# Recognition of a bacterial DUF3806 protein by a helical minibinder

The target was a bacterial DUF3806 domain-containing protein, and the sequence used may represent just one domain of it. The site considered here spanned several β-strands and their adjoining loops, where aromatic and aliphatic side chains lay among charged ones.

Target sequence: MKTQVRFRSKKFPPYESEEEQLNPGIWGKRLAEYLATRLAEKGIETGEINAEDWGWFLPIKTTGPAIALCCGHQDGEDDEFLCFSEPSTPVVRKLFNKVDLTPQLSRLLGAIEQILASDPDVREVVWEEPR

The binder was a helical miniprotein of 72 residues, which at first could not be placed on the target with confidence.

Starting sequence: MRHDFSIKTQLRLALLIFDDEVTLRVGRKALEFAKKTPGATFEEVLEYLSGVPPEEVERFRRAFEEFIEQIR

Predicted structure:
């Protein structure tokens, strides 16, 4: 399952102090806020957006196990962004059992694709296998 | 974006997956420490948990290490 997406957009520049909050050359808070808003419009509720040293962590609420949406800019040109899910694969091992998250993950990734595809300021959308 | 996650990030991810009352409770304590201690090591997390019953810490440790192996 392709759980990673790369794309370009000029809509998500860093906030003034964002790189100091995370690390030099690392940002994506505007992207995380954008995705949280657009996902909510599609009925996908999110939790608190968390700063990390590599970007932004956005918890996705489900009726079952939660999913993390990880996003930001880390390298390349200033308009290049990466977004991926954790877990990166639909089957997750819990202590002594396995959980298949295919429905929840497919719904999330499908919503993300619709959001990106419908935005004229987003281009060069490429879905990839995890890693 | 693809680099080793910190203990804080790893704990956030693990807590999304944990479904056992003991591992959730101990894992939340671990995350509280990691949030306050940038660059914390797993050894330092375990030291913070020294007031938790050893069998509960071991249950958490096993679940966490199994989770970490999944995301490698």
């Amino acid at each position: 399952m392709k759980t990673q997406v790369r794309f370009r957009s000029k809509k998500f520049p860093p906030y003034e102090s964002e790189e100091e909050q995370l690390n030099p050359g690392i940002w994506g808070k505007r992207l995380a806020e954008y995705l949280a808003t657009r996902l909510a419009e599609k009925g996908i509720e999110t939790g608190e957006i968390n700063a990390e040293d590599w970007g932004w962590f956005l918890p996705i609420k489900t009726t079952g196990p939660a999913i993390a949406l990880c996003c930001g800019h880390q390298d390349g040109e200033d308009d290049e962004f990466l977004c991926f899910s954790e877990p990166s694969t639909p089957v997750v091992r819990k202590l002594f059992n396995k959980v298949d998250l295919t429905p929840q993950l497919s719904r999330l990734l499908g919503a993300i694709e619709q959001i990106l595809a419908s935005d004229p300021d987003v281009r060069e959308v490429v879905w990839e296998e995890p890693r | 974006m693809r680099h080793d996650f910190s203990i804080k990030t790893q704990l956030r991810l693990a807590l999304l997956i944990f479904d056992d009352e003991v591992t959730l409770r101990v894992g939340r304590k671990a995350l509280e420490f990691a949030k306050k201690t940038p660059g914390a090591t797993f050894e330092e997390v375990l030291e913070y948990l020294s007031g938790v019953p050893p069998e509960e810490v071991e249950r958490f440790r096993r679940a966490f290490e199994e989770f970490i192996e999944q995301i490698r």

All structures and effects on binding described here were computed from models of the complex, and none was measured. In each round, a script made one or more substitutions in the template, meaning the best binder so far, and the variant was compared with that template.

## The binder's first helix and chain ends

Round 1 made T9V in the first helix and was predicted to weaken binding. Neither version had a reliable position on the target, so no contact explained the result. Valine is about the size of threonine but has a methyl in place of the hydroxyl, which suggested that the polar group had some value.

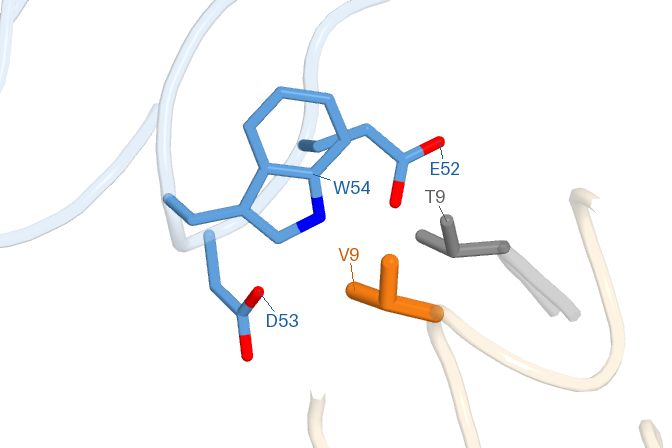
The T9V substitution is shown with the old side chain in gray, the new one in orange and target residues Glu52, Asp53 and Trp54 in blue. Each close-up shows one of several predicted models, with close polar atoms joined by dashes; the text follows the consensus of the predictions, so the two can differ.

Round 2 combined H3M in the N-terminal loop with K8N and T9H in the first helix, and predicted binding was weaker. The changes removed a positive charge at position 8 and put a ring in place of the small threonine. With the placement still uncertain, no single substitution could be blamed.

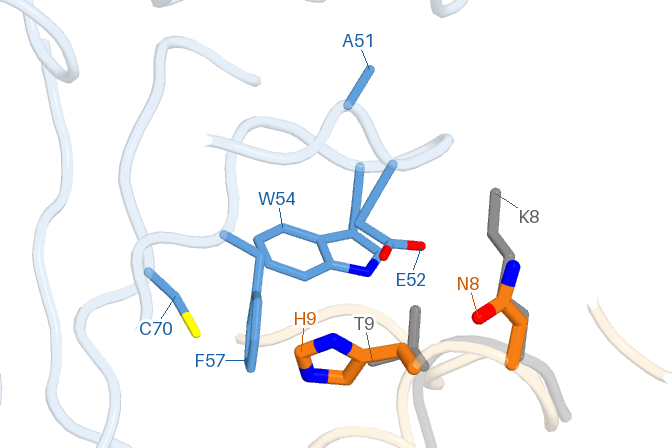
T9H and K8N are shown with target residues Ala51, Glu52, Trp54, Phe57 and Cys70.

In round 3, R12F was predicted to be harmful. It replaced a flexible, charged hydrogen-bond donor on the first helix with a nonpolar ring. Lost polar interactions were a plausible cause, although there was no dependable complex in which to check.

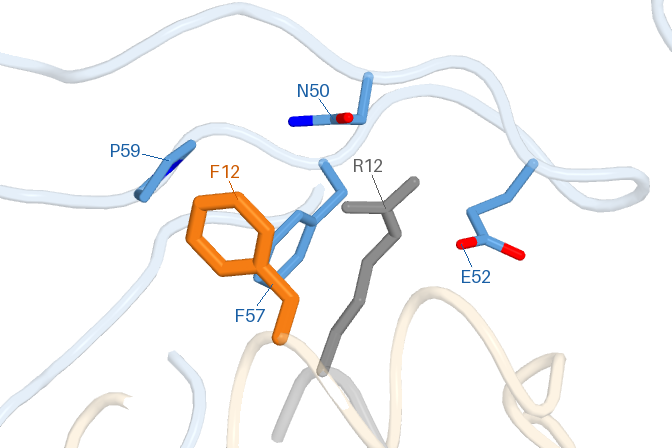
R12F is shown with target residues Asn50, Glu52, Phe57 and Pro59.

Round 4 introduced R72K at the binder's C-terminus and was predicted to be harmless, with binding about the same. The exchange preserved the positive charge and left the binding mode unresolved. As it offered no gain, it was not carried forward.

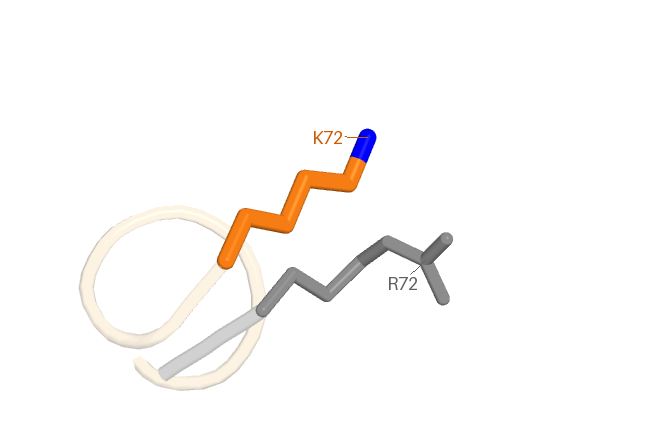
R72K is shown alone, with no target residue close enough to be drawn.

Round 5 joined H3K to Q70L and I71E in the fourth helix, a set predicted to be tolerated. Despite the shifts in charge and polarity, the variant fared much like the template and still lacked a settled position. The effects could have been small or could have cancelled, and the template was retained.

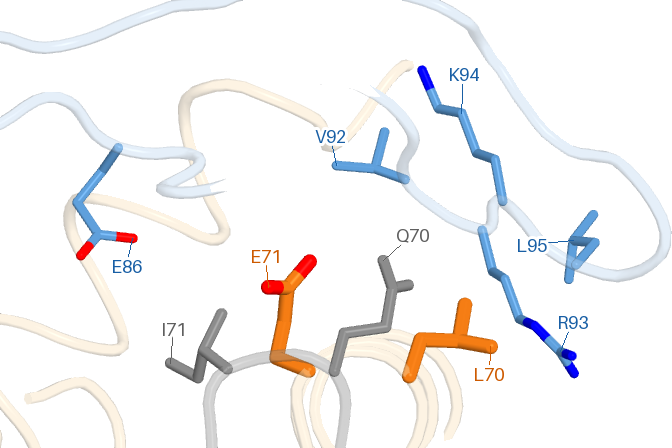
Q70L and I71E are shown with target residues Glu86, Val92, Arg93, Lys94 and Leu95.

For round 6, H3Y, K8H and I71H together were predicted to be damaging. As in round 2, the binder gave up the charged Lys8, but again in company with other changes and without trustworthy contacts to point to a cause.

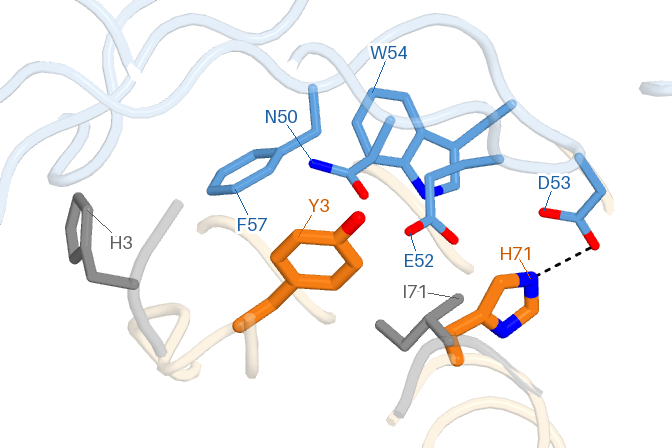
H3Y and I71H are shown, with the old binder laid onto the new pose, beside target residues Asn50, Glu52, Asp53, Trp54 and Phe57.

Round 7 made H3G and F5E in the N-terminal loop and V22E in the second helix, and predicted binding was weaker. Glycine can loosen a loop, and the glutamates traded hydrophobic surface for negative charge. Either could have mattered, but the complex was too uncertain to tell.

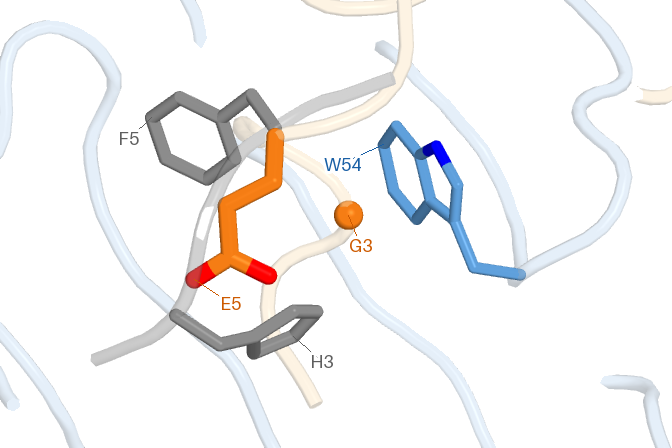
F5E and H3G are shown near the target's Trp54, with the old binder laid onto the new pose.

## The binder's first helix and the target's strands

In round 8, M1V, L16V and Q70Y were predicted to weaken binding. On the first helix, valine shortened the reach of position 16, but its effect could not be separated from those of the changes near the chain ends. No credible placement emerged, and the starting sequence remained the template.

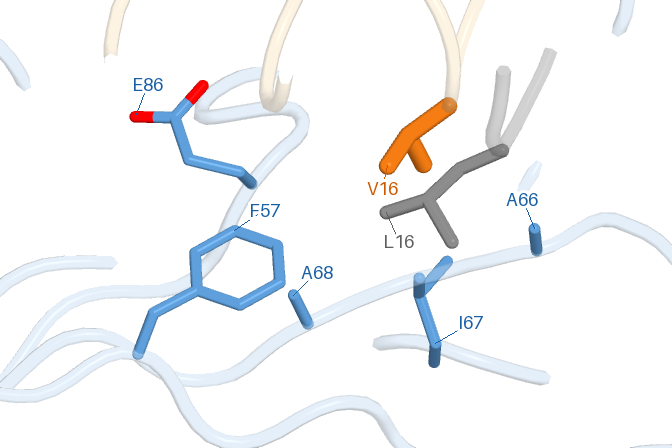
L16V is shown with target residues Phe57, Ala66, Ile67, Ala68 and Glu86.

Round 9 made L13V, also on the first helix, and was predicted to strengthen binding. The binder now took up a well-defined position, with its Val13 resting against the target's Phe57 and Glu86. The shorter side chain may have let the helix settle onto the strands where leucine had been too bulky, though the earlier models allowed no direct comparison. This variant became the template.

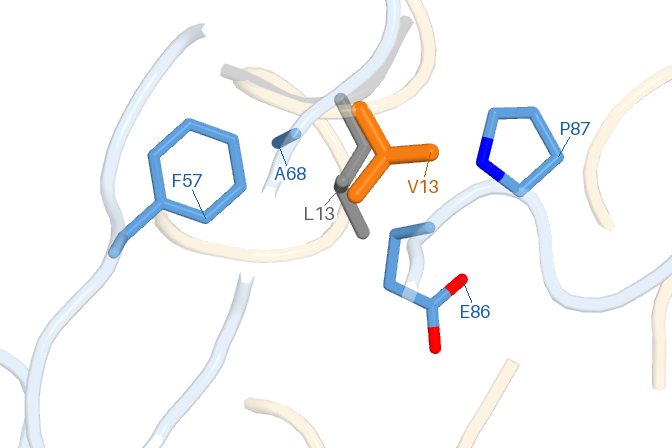
L13V is shown with target residues Phe57, Ala68, Glu86 and Pro87.

## The surface around the target's Trp54 and Glu86

Round 10 introduced F5Y in the N-terminal loop, which was predicted to be helpful. The binder's Phe5 had lain against the target's Trp54, Phe84 and Glu86. Tyr5 no longer touched Phe84, but it stayed against Trp54 and Glu86 and formed a hydrogen bond to the latter. Tyrosine appeared to suit this mixed surface by offering a ring to the tryptophan and a hydroxyl to the carboxylate. It joined Val13 in the template.

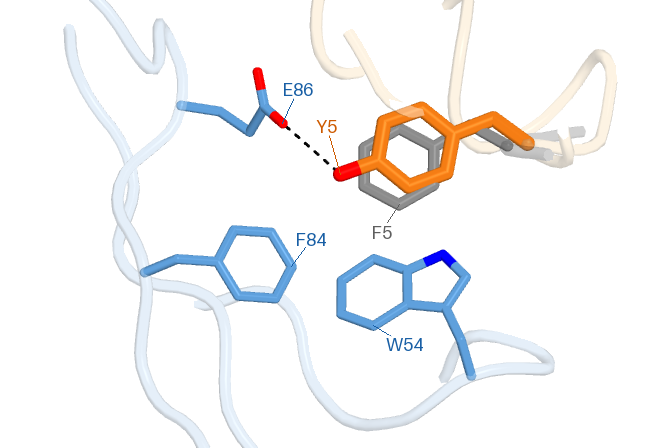
F5Y is shown with target residues Trp54, Phe84 and Glu86.

Round 11 combined Y5I, L16Q and Q70R, and predicted binding was far weaker. In the template, besides the contacts of Tyr5, the binder's Leu16 had nestled among the target's Phe57, Ala66, Ile67, Ala68 and Glu86. Its Gln70 had leaned on the target's Arg93 and hydrogen-bonded to that residue's backbone. The variant could no longer be placed reliably. Losing the phenol ring and putting an amide on a largely nonpolar patch were both plausible causes, but the round separated none of the changes.

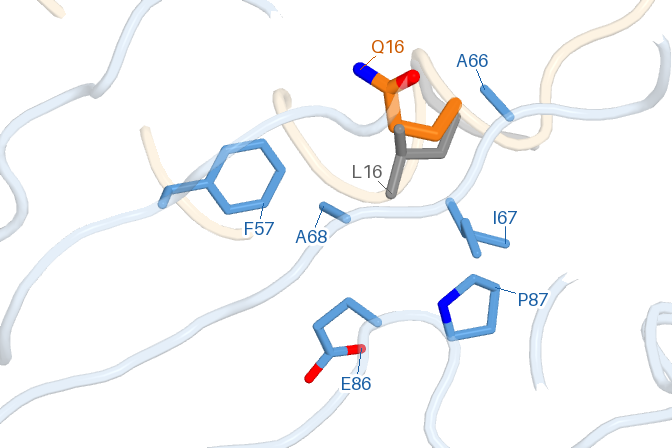
L16Q is shown, with the variant laid onto the earlier design's pose, among target residues Phe57, Ala66, Ile67, Ala68, Glu86 and Pro87.

In round 12, Y5E, K8V and K36E were predicted to be severely damaging. The defined binding mode disappeared, and with it the contacts of Tyr5 and a hydrogen bond from the binder's Lys8 to the backbone of the target's Ala51. Glutamate at position 5 would probably have been repelled by the target's Glu86, and a valine side chain cannot donate a hydrogen bond. The binder's Lys36, on the second helix, had made no lasting contact, although an indirect effect remained possible.

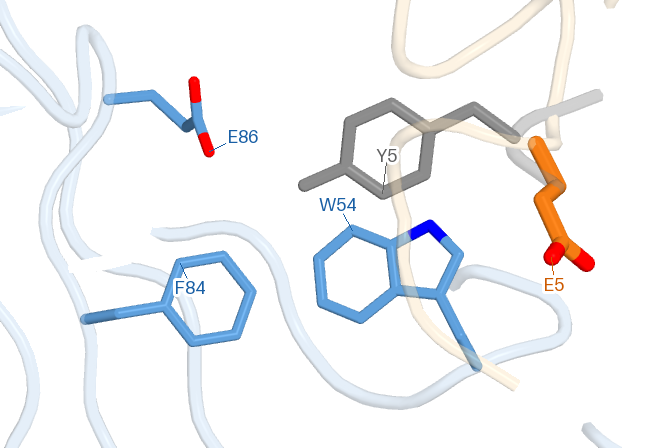
Y5E is shown with target residues Trp54, Phe84 and Glu86.

## The target's acidic loop and the region around its Leu95

Round 13 made S6D in the N-terminal loop and was predicted to be harmful. The binder's Ser6 had only grazed the target's Glu52 and Asp53, whereas Asp6 brought a negative charge close to both. Repulsion was the likely explanation, suggesting that even a residue at the rim had to suit the local charge.

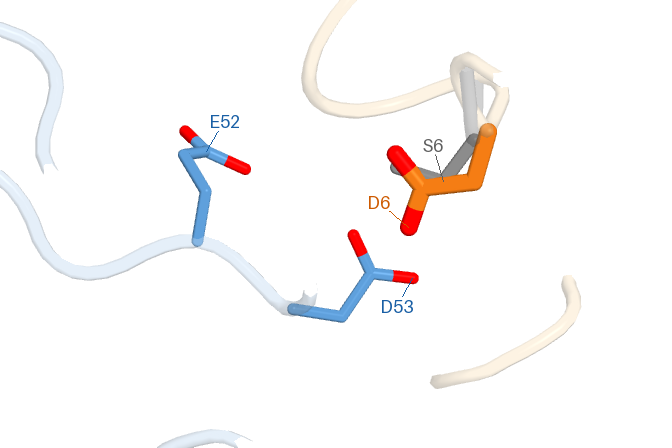
S6D is shown with target residues Glu52 and Asp53.

Round 14 brought together K8R in the first helix and A63F and E66Y in the fourth, and was predicted to be highly advantageous. Where the binder's Lys8 had bonded to the backbone of the target's Ala51, Arg8 lay along the target's Glu52 and formed a salt bridge with it. On the fourth helix, Ala63 had made no steady contact, while Phe63 reached the target's Leu95 and Phe96. The binder's Glu66 had merely brushed the target's Arg93, Lys94 and Leu95, but Tyr66 sat against Lys94 and Leu95.

Contacts shifted elsewhere too. The binder's Leu16 gained a backbone-to-backbone hydrogen bond with the target's Ala66, and its Ile17 and Phe67 met the target's Leu101 and Val92, respectively. Its Gln70 lost the bond to the target's Arg93 backbone. Charge pairing on one side and buried nonpolar surface on the other could both have contributed, so no substitution could be credited alone. All three entered the template.

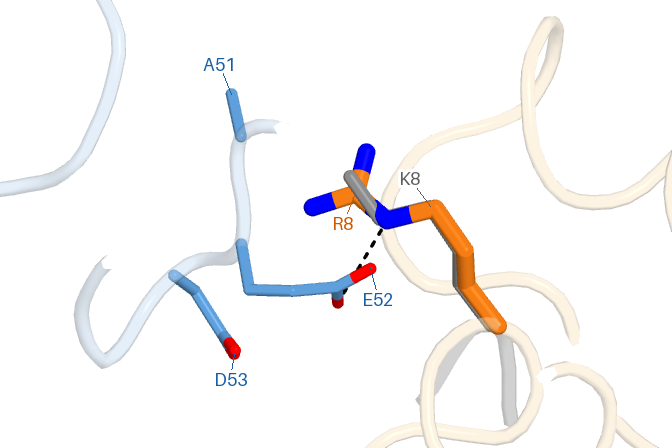
K8R is shown with target residues Ala51, Glu52 and Asp53.

## The patches at the target's Phe57 and Trp54

With L16K in round 15, predicted binding was far weaker. The binder's Leu16 had covered the target's Phe57, Ala66, Ile67 and Ala68 while keeping its backbone bond to Ala66, and the lysine variant had no dependable placement. Burying a charge on this nonpolar patch would have cost it its surrounding water with little in return. A need for leucine's length and hydrophobicity also fitted the earlier combinations containing valine or glutamine here.

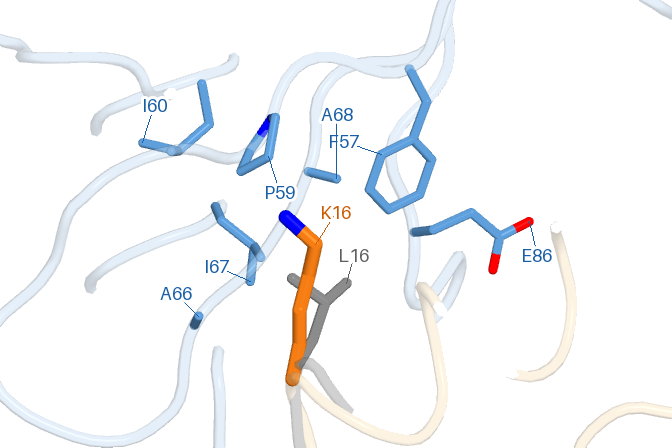
L16K is shown, with the variant laid onto the earlier design's pose, among target residues Phe57, Pro59, Ile60, Ala66, Ile67, Ala68 and Glu86.

Round 16 made Y5L, which was predicted to weaken binding greatly. The binder's Leu5 still touched the target's Trp54 but lost both the packing and the hydrogen bond with Glu86. The binder's Arg2 also lost its bond to the target's Gln4, and its Leu16 came away from Phe57. New contacts from the binder's Met1, Val13 and Tyr66 to the target's Phe84, Pro87 and Arg93, respectively, did not compensate. Hydrophobicity alone seemed insufficient at position 5, where tyrosine may have helped align the wider interface.

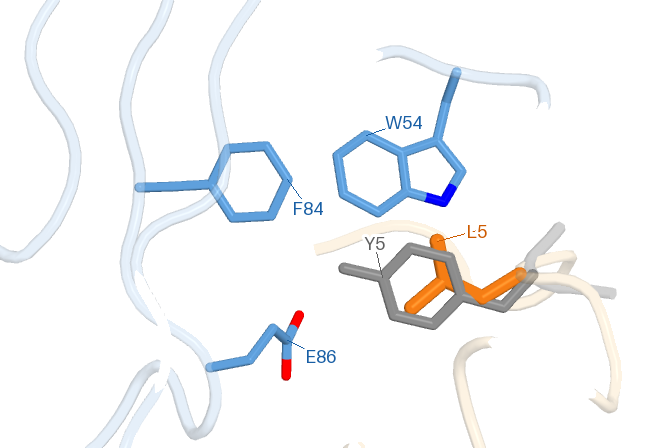
Y5L is shown with target residues Trp54, Phe84 and Glu86.

In round 17, R12Y was predicted to be very harmful. The binder's Arg12 had rested against the target's Asn50 and Phe57, hydrogen-bonded to Asn50 and formed a salt bridge with Glu52. With tyrosine, the binder's position became uncertain. Taken with the phenylalanine of round 3, this suggested that an aromatic ring, even one bearing a hydroxyl, could not replace arginine's charge and flexible reach.

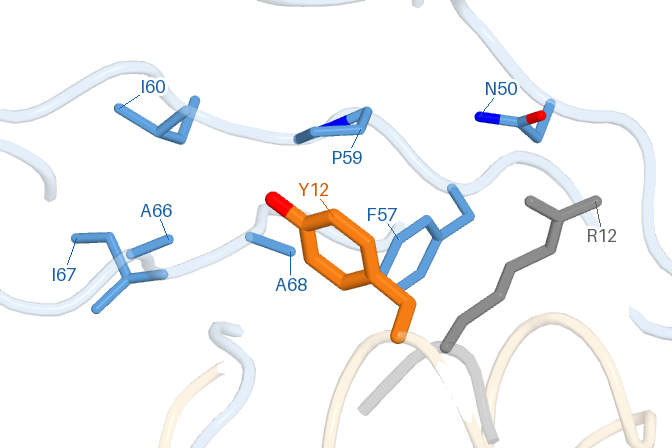
R12Y is shown with target residues Asn50, Phe57, Pro59, Ile60, Ala66, Ile67 and Ala68.

## The interface as a whole

The best design was the template from round 14, carrying F5Y, K8R, L13V, A63F and E66Y. Its interface was modelled with confidence, and its predicted binding was far stronger than that of the starting design.

Final sequence: MRHDYSIRTQLRVALLIFDDEVTLRVGRKALEFAKKTPGATFEEVLEYLSGVPPEEVERFRRFFEYFIEQIR

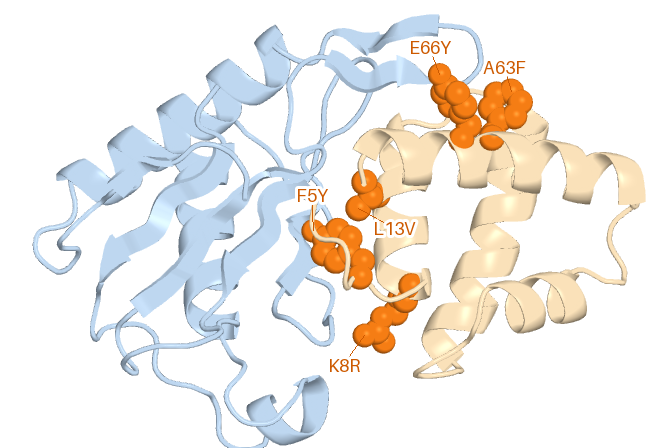
The whole final complex is shown with the target in pale blue, the binder in pale orange and the side chains that differ from the start as orange spheres.

The predictions favored a binder whose N-terminal loop and first helix matched the target's neighboring acidic and nonpolar patches. Position 5 was best served by tyrosine, spanning the target's Trp54 and Glu86. Facing the target's Glu52, the preferred design had arginine at positions 8 and 12, with the evidence more direct for 12. Between them, the binder's Thr9 hydrogen-bonded to the target's Glu52 and Trp54, which may explain why valine did less well. Position 13 favored the compact valine over leucine, while position 16 favored leucine on the patch around the target's Phe57.

Further along the site, the binder's Ile17 lay against the target's Pro87, Lys94 and Leu101, and its Asp19 paired with Lys94, although neither was varied. On the fourth helix, aromatic residues at 63 and 66 covered the region around the target's Leu95 and were favored as a set with Arg8. The predictions argued against negative charge at position 6 and probably at 5, an aliphatic replacement for Tyr5, loss of the hydroxyl at 9, aromatic rings at 12 and a charged side chain at 16.